Tuning a nanobody against a Lactiplantibacillus L,D-transpeptidase domain protein

The surface this nanobody covered was mostly loops, with a little helix and strand, and mixed charged, aromatic and small residues. It belongs to an L,D-TPase catalytic domain-containing protein from Lactiplantibacillus.

Target sequence: MKNYRNTAWTATQKTYITKNGKRCLYYWVHNGANGASGWIWHGFLKPIKNSQAAMVSQLNVARNARQIVTVVQSGKSTATLRLWEKNRGLSWRNTLTASSRIGGSGIGYSREGSSRTPIGTYHLSFAFGKAAHVRTNGIGYRQIQKNSYWIEDLKDRQYNTWQNRKWANNKNEHLIDYTKAAPRNQYQLAVVMDNHGQNNGSGFFIHVRNQWATQGCVSISLGSMQKLVSKLSTRAYVTNVQYATQLCKLLSY

Starting nanobody (VHH, 117 residues): EVQLVESGGGLVQTGGSLRLSCTASGSNFNLKWMGWYRQVPGTQYELVAGILDGVITYYEDSVKGRFTISRDNAKNTLYLQMNSLKPEDTGMYYCAGSRRSSHPHSWGQGTQVTVSS

Predicted complex (target, then binder):
Amino acid sequence: MKNYRNTAWTATQKTYITKNGKRCLYYWVHNGANGASGWIWHGFLKPIKNSQAAMVSQLNVARNARQIVTVVQSGKSTATLRLWEKNRGLSWRNTLTASSRIGGSGIGYSREGSSRTPIGTYHLSFAFGKAAHVRTNGIGYRQIQKNSYWIEDLKDRQYNTWQNRKWANNKNEHLIDYTKAAPRNQYQLAVVMDNHGQNNGSGFFIHVRNQWATQGCVSISLGSMQKLVSKLSTRAYVTNVQYATQLCKLLSY
Amino acid sequence: EVQLVESGGGLVQTGGSLRLSCTASGSNFNLKWMGWYRQVPGTQYELVAGILDGVITYYEDSVKGRFTISRDNAKNTLYLQMNSLKPEDTGMYYCAGSRRSSHPHSWGQGTQVTVSS
Repeated sequence: MKNYRNTAWTATQKTYITKNGKRCLYYWVHNGANGASGWIWHGFLKPIKNSQAAMVSQLNVARNARQIVTVVQSGKSTATLRLWEKNRGLSWRNTLTASSRIGGSGIGYSREGSSRTPIGTYHLSFAFGKAAHVRTNGIGYRQIQKNSYWIEDLKDRQYNTWQNRKWANNKNEHLIDYTKAAPRNQYQLAVVMDNHGQNNGSGFFIHVRNQWATQGCVSISLGSMQKLVSKLSTRAYVTNVQYATQLCKLLSY
Repeated sequence: EVQLVESGGGLVQTGGSLRLSCTASGSNFNLKWMGWYRQVPGTQYELVAGILDGVITYYEDSVKGRFTISRDNAKNTLYLQMNSLKPEDTGMYYCAGSRRSSHPHSWGQGTQVTVSS
């Protein structure tokens, strides 16, 4: 690391290595400017920012975003969700904190069937739900109809999209089935995490929770979903990370 | 409506084995994804193992190499073979199924697994 003193890094993985009977924390780090990557002991790194509000300001999307949702894993299938809203002075305020259930396999690199919440940053493209009307801050909203589907058939040209179809069979997710009482309450209210152009699975939403880990979505209480959606504009993003330091770059020394 | 019934739980010594079974019945039987969850009392329900399309499997890291999930479509039964059991495997085990890969649609009532030191 001597050749990389005072270098800014993005941490994307962590591991513990036992040395002399002690568990030592290491990060896999990457520098986008020079392309260097490697495992570094955490003691040689410090966050460039020291608060989550400041870390959020370092995300690539922060320049254009009005809202950023952070989802930071807290257990095997649990996370803390926070809503950050940009103030006039370009600072970020935490306006919602909620306990979340996430994919049963946690946050990480996802593919169809992985039960993993997709790591990374995604545009929140539109909200949808059972109610005819919901309060928003400009994000689009779609009411679920009897013929509303999320297309999950890999052979369908409309894979991973919302479609209203007069004829549809059981290969696709029939959205109205999840507008019921728990445990089929997930789509009382939801927001799409837009992962189009990526080969990491289908049907990733932030939605209403039940007591179970999801198969990749992020879930919070109905009340938290209503508050969240009420604040979302067309320039809203979610970032899913395994630990808080993934929200910002780390400075080696 | 699909009904799921677990069986095969019990008390076992550390290092022992158990095989859990989950039989599916009901009017709509085509469960694309099935899985096993467990709950240690006072904790959240956690995914232990899952199987998609009868072939694509996933395991929690702590059970990899010790547990094997499988499905017998002719008997409409999901299995979890649990070998080299440890006290931390103790919990209530639940079968879950989904017609789609997005969300579990049906859950069983659970079967208790207790691993003594």

None of these binders was made or assayed; all structures and outcomes were computed. Numbering is sequential along each chain, with no antibody scheme applied. Every substitution was on the binder, and each mutant was built from and compared with the best design so far, the incumbent.

1. His103→Trp/Pro104→Ser changed two CDR3 neighbours. His103 had nestled among target Tyr178, Gln186, Tyr187, His207 and Cys217, hydrogen-bonding to Tyr187 and, through its backbone, to Gln215. Pro104 had rested on that same glutamine. Basically, the pair pushed predicted binding downward. No reliable complex emerged, so overfilling of the histidine's pocket by tryptophan is only a guess.

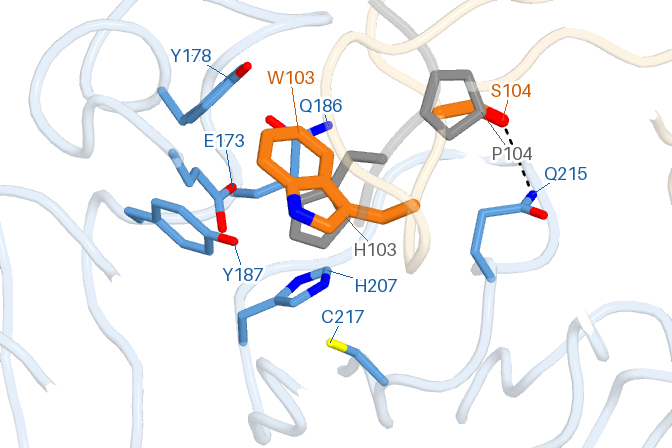
His103→Trp/Pro104→Ser near target Tyr178, Tyr187 and His207, with old side chains gray, new ones orange and target residues blue. Each close-up shows one of several predicted models, with close polar atoms joined by dashes; the text counts only contacts that most of the models share.

2. His103→Asp/Pro104→Gln replaced the same pocket histidine and adjoining proline. In the model, this mutant's binding underperformed the incumbent's, and its placement was uncertain. With both a larger and a smaller replacement faring worse, histidine may have suited the pocket particularly well, although the proline was lost both times too.

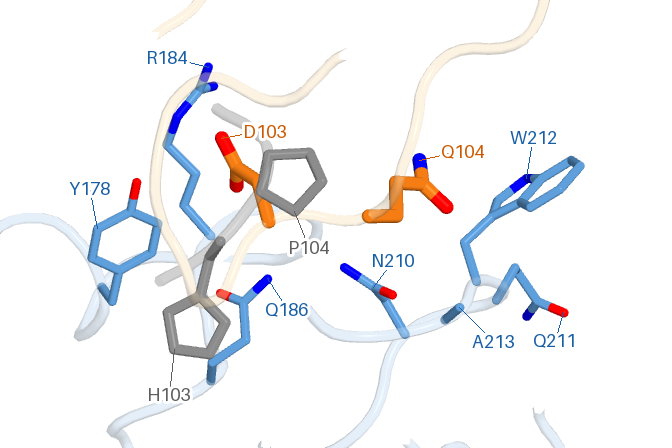
His103→Asp/Pro104→Gln with target Tyr178, Arg184, Gln186 and Trp212.

3. Ser102→Thr added a methyl group to a CDR3 residue that had hydrogen-bonded to target Glu173. Affinity was estimated to be close to the incumbent's, so serine stayed. The threonine bonded to target Glu152 and, backbone to backbone, Gln215, while binder Arg100 gained a salt bridge to target Glu173 and a hydrogen bond to Tyr187. The rearranged polar network apparently offered no net advantage.

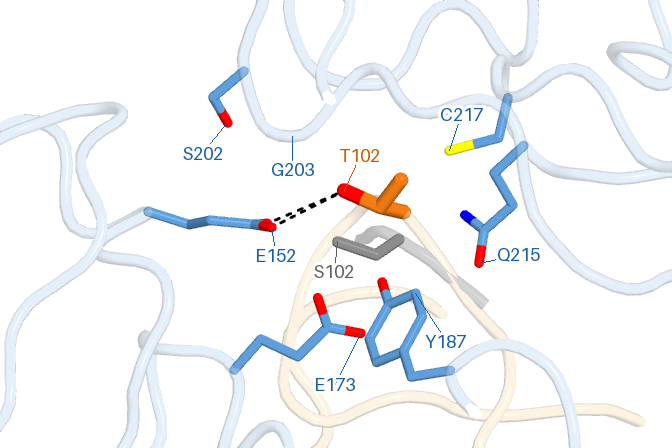
Ser102→Thr with target Glu152, Glu173 and Gln215.

4. Trp33→Thr shrank a CDR1 residue that had lain against target Gln215. Once it was introduced, the nanobody became a weaker predicted binder, with no dependable bound arrangement. The broad indole ring may have been needed to cover the glutamine or to brace the binder's own loops.

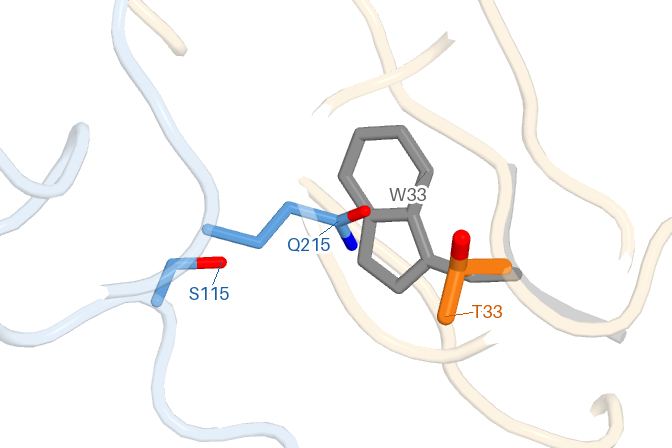
Trp33→Thr, laid onto the incumbent's pose, with target Ser115 and Gln215.

5. Ser98→Leu/His105→Trp enlarged two CDR3 residues. Ser98 had grazed target Gln215, while His105 had leaned on target Arg184 and made a backbone hydrogen bond to it. In short, the substitutions drove computed binding down. The mutant could not be placed with confidence; crowding at either position was a possible cause.

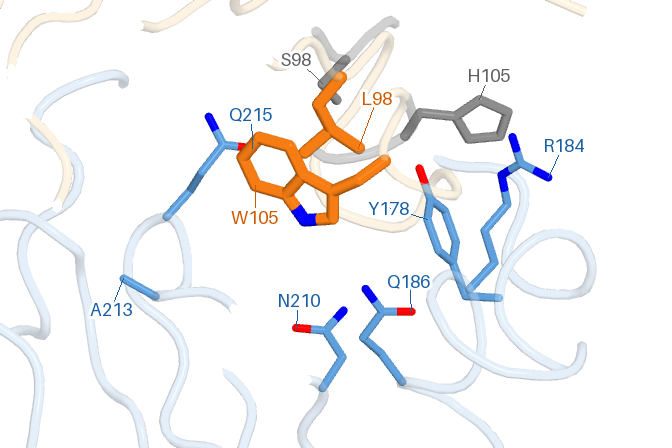
Ser98→Leu/His105→Trp, overlaid on the incumbent's pose, with target Tyr178, Arg184 and Gln215.

6. Tyr58→His/Ser98→Met/Pro104→Ser spanned CDR2 and CDR3. Tyr58 had brushed target Gly113 and Ser114, and the other two had met target Gln215, the serine only lightly. Modelled binding fell short of the incumbent's. With no trustworthy structure, contacts could not explain why, though the proline's loss may have loosened CDR3.

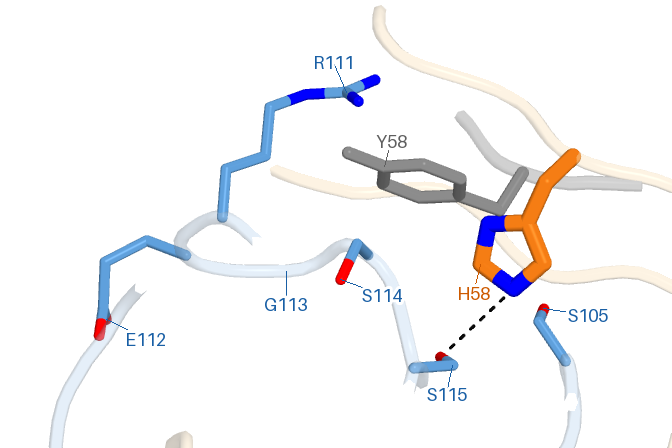
Tyr58→His with target Gly113, Ser114 and Ser115.

7. Arg100→Asp/His105→Phe/Ser106→Met altered CDR3. Arg100 had skimmed target Glu152 and Gln215, His105 had held target Arg184, and Ser106 had just reached that arginine. Affinity was estimated to be lower than the incumbent's. The binding mode was unresolved, but aspartate at 100 might have been repelled by nearby target glutamates.

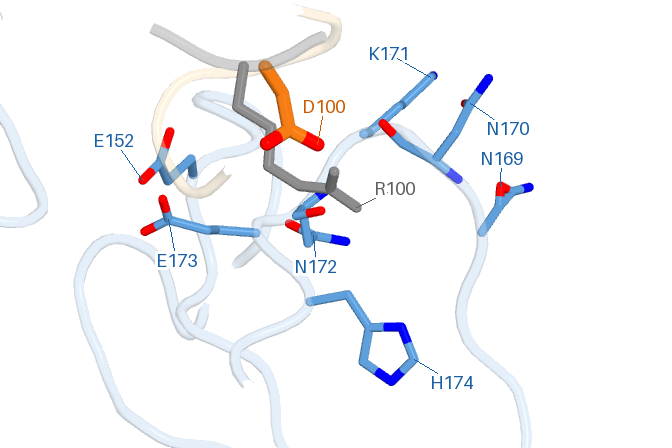
Arg100→Asp, superimposed on the incumbent's pose, with target Glu152, Asn172 and Glu173.

8. Arg99→Tyr/Ser102→Lys moved a positive charge along CDR3. Arg99 had made no lasting target contact, and Ser102 had bonded to target Glu173. With both introduced, the nanobody became a tighter binder in the prediction, and this mutant became the incumbent. Lys102 formed salt bridges with target Glu112 and Glu152, bonded to the Ser202 backbone and lay against Gln215. Binder Tyr99 only grazed target Asn170. Charge pairing by the lysine seemed the likelier explanation, although neither substitution was tried alone.

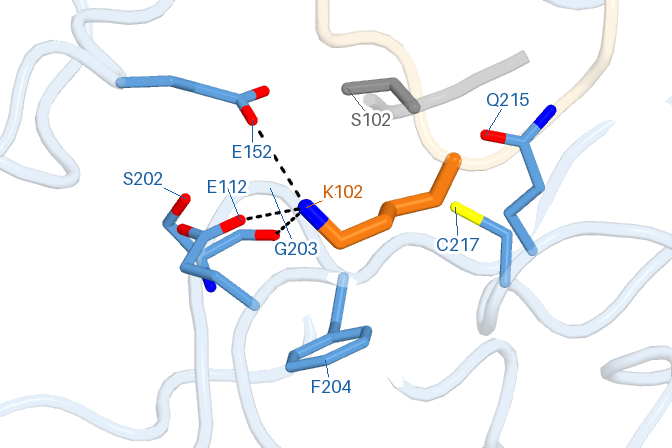
Ser102→Lys with target Glu112, Glu152, Ser202 and Gln215.

9. Lys32→Arg/Arg100→Tyr/His105→Leu combined CDR1 and CDR3 changes. Lys32 had rested on target Lys171, Arg100 had brushed target Asn170 and Asn172, and His105 had sat against target Tyr178 and Arg184. Basically, the trio pushed predicted binding upward, and all three were kept. Tyr100 spread across target Asn170, Asn172, Glu173, His174 and Tyr178 and hydrogen-bonded to Asp177. Leu105 retained the histidine's contacts and also reached target Asp177, whereas Arg32 touched the target only lightly. A flat ring with a polar tip plausibly suited this patch, but its share of the gain was not isolated.

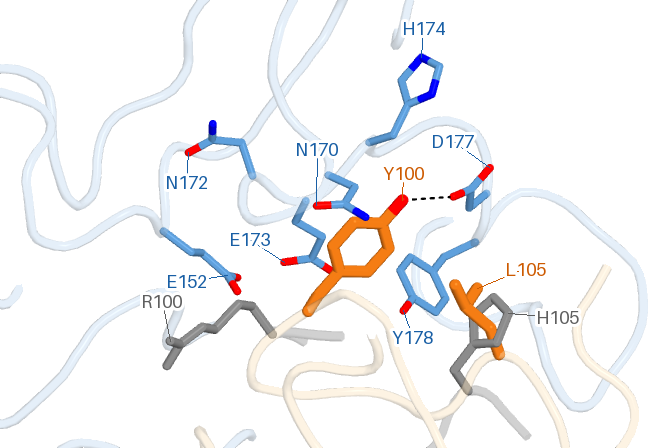
Arg100→Tyr/His105→Leu with target Glu173, His174, Asp177 and Tyr178.

10. Tyr58→Asp/Tyr99→Leu/Leu105→Phe came next. Tyr58 had by now bonded to the target Gly104 backbone and lain on Ser105 and Ser115. Binder Tyr99 had grazed target Asn170, and Leu105 had fitted against target Asp177, Tyr178 and Arg184. The mutant's computed binding underperformed the incumbent's. Asp58 gained a salt bridge to target Arg116, but Phe105 kept only the packing against target Arg184 and lost the backbone hydrogen bond. A poorly fitting ring may have outweighed the new charge pair, though the aspartate could also have carried a cost.

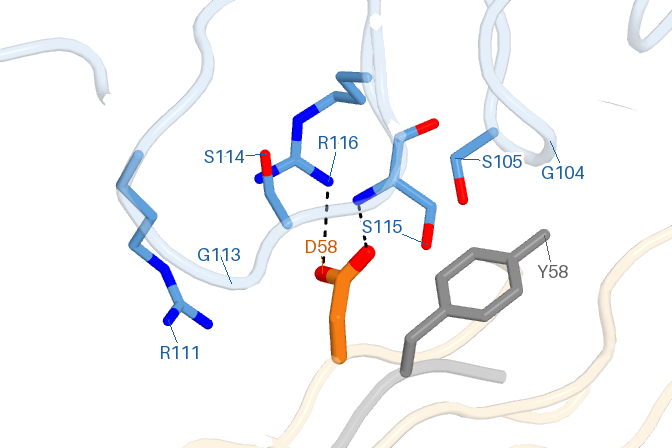
Tyr58→Asp with target Gly104, Ser114 and Arg116.

11. Tyr58→Ser removed the CDR2 ring that had met target Gly104, Ser105 and Ser115. Affinity was estimated to be far higher than the incumbent's, and serine was carried forward. It tucked against target Ser114 and hydrogen-bonded to Ser115. Binder Ile56 and Leu47 settled onto target Gly113 and Gly104, respectively, and binder Tyr45 gained a backbone-to-backbone bond with target Gln211. A small, neutral side chain probably let this whole face seat more closely against the glycine- and serine-rich loops.

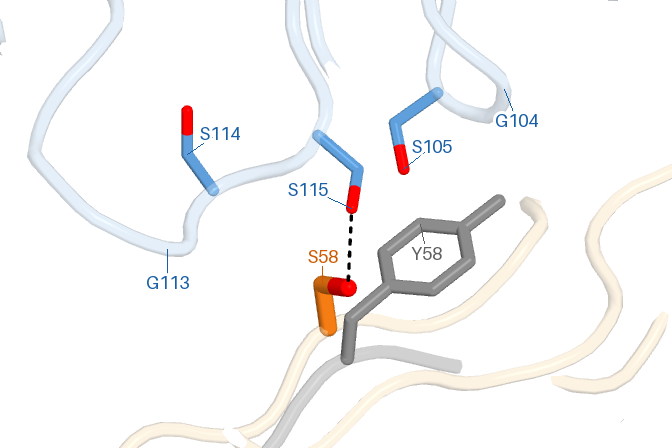
Tyr58→Ser with target Gly104, Gly113, Ser114 and Ser115.

12. Ser101→Gly stripped the side chain from a CDR3 residue that had hydrogen-bonded to target Glu112 and Glu152. Once glycine was in, the nanobody was expected to bind more weakly. The glycine merely skimmed target Glu152 and Gln215, and a regained salt bridge from binder Lys102 to target Glu152 did not make up the difference. The missing hydroxyl, perhaps with added loop flexibility, was the likely cause.

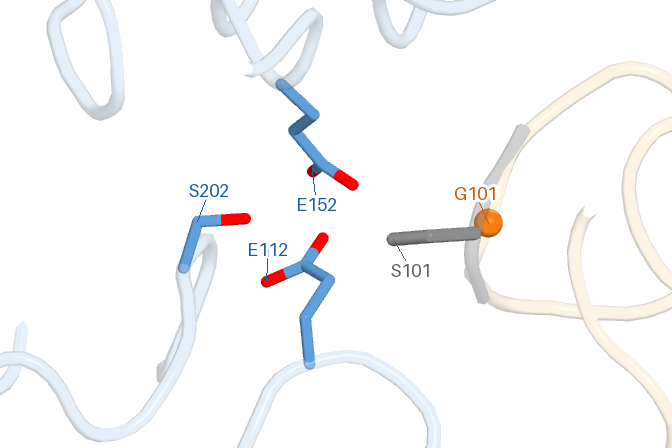
Ser101→Gly with target Glu112, Glu152 and Ser202.

13. Tyr99→Leu, this time alone, replaced a ring that had only brushed target Asn170. Essentially, it moved predicted binding nowhere, and tyrosine stayed. Leucine made the same faint contact, suggesting that mutant 10 owed its decline to position 58, position 105 or both.

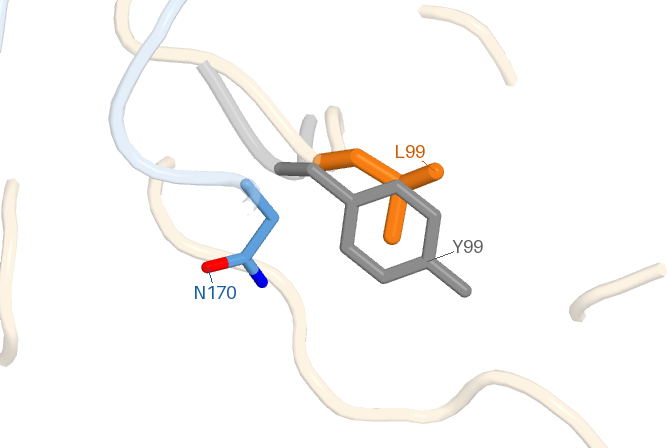
Tyr99→Leu with target Asn170.

14. Ile56→Pro/Tyr59→Leu/Pro104→Leu added a proline to CDR2 and took one from CDR3. Ile56 had covered target Gly113, the Tyr59 backbone had bonded to target Ser105, and Pro104 had lightly met target Tyr178 and Gln215. Modelled binding fell far below the incumbent's. Leu104 reached target Trp212, but Pro56 and Leu59 held no steady contact. Framework Tyr37 and Tyr45 also lost their hydrogen bonds to the target backbone around Gln211 and Ala213. Altered loop shapes may have unseated the binder.

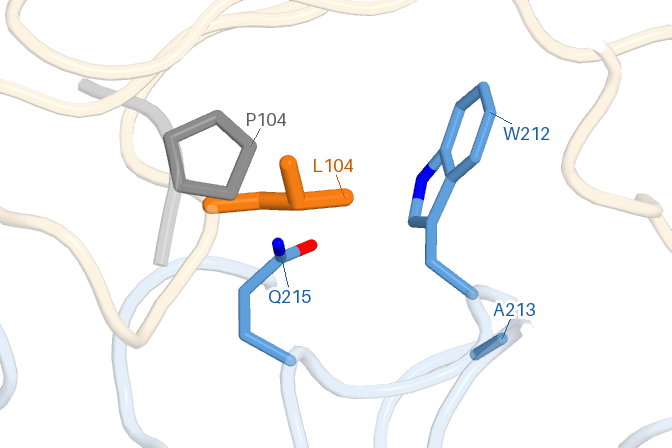
Pro104→Leu with target Trp212, Ala213 and Gln215.

15. Ser58→Arg/Tyr99→Phe replaced the serine beside target Ser114 and Ser115 and the tyrosine near target Asn170. Affinity was estimated to be far lower than the incumbent's. Arg58 bonded to the target Ser114 backbone but sat close to Arg111 and Arg116, and framework bonds to target Gln211 and Ala213 disappeared. Since Phe99 kept the same slight contact, repulsion and bulk at 58 were the more plausible causes.

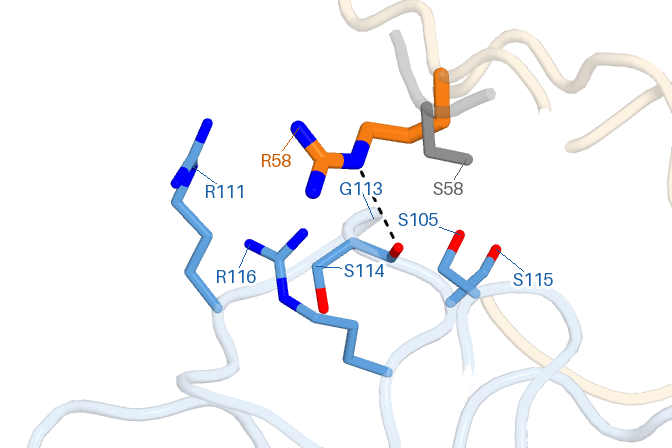
Ser58→Arg with target Arg111, Ser114 and Arg116.

The best design overall was mutant 11, carrying Lys32→Arg/Tyr58→Ser/Arg99→Tyr/Arg100→Tyr/Ser102→Lys/His105→Leu. It was predicted to bind far better than the starting nanobody, with a confidently modelled interface.

Final sequence: EVQLVESGGGLVQTGGSLRLSCTASGSNFNLRWMGWYRQVPGTQYELVAGILDGVITSYEDSVKGRFTISRDNAKNTLYLQMNSLKPEDTGMYYCAGSYYSKHPLSWGQGTQVTVSS

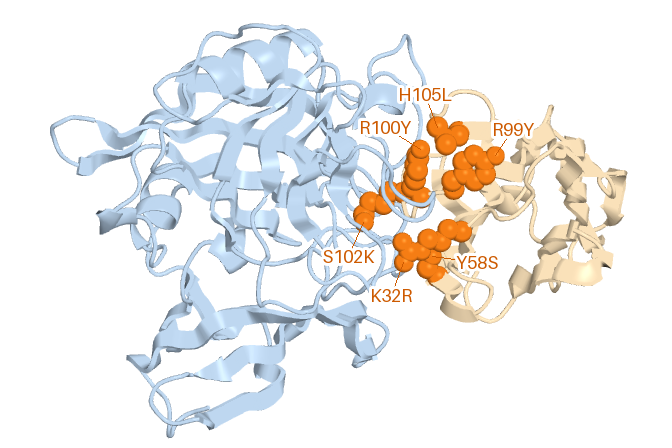
The final complex, with the target pale blue, the binder pale orange and side chains that differ from the start as orange spheres.

Against this target, the predictions favored a CDR3 that combined polar bonds with close packing. That meant tyrosine at 100 across the target's Asn172 to Tyr178 stretch, a serine hydroxyl at 101 for target Glu112 and Glu152, histidine at 103 in the aromatic pocket, and leucine at 105 against target Tyr178 and Arg184. Lysine at 102 belonged to this set, although in the final model it met target Tyr178, Ser202 and Phe204 without its earlier salt bridges. Position 99 accepted tyrosine or leucine.

Elsewhere, they favored tryptophan at 33 and, strongly, a small neutral serine at 58. The unchanged framework carried part of the interface too, with Tyr37, Tyr45, Tyr94 and Trp107 gathered around target Trp212. The clearest things to avoid were threonine at 33 and glycine at 101. Combined substitutions also argued, less directly, against charge at 58, aspartate at 100, large aromatics at 105, proline at 56, and replacing His103 or Pro104.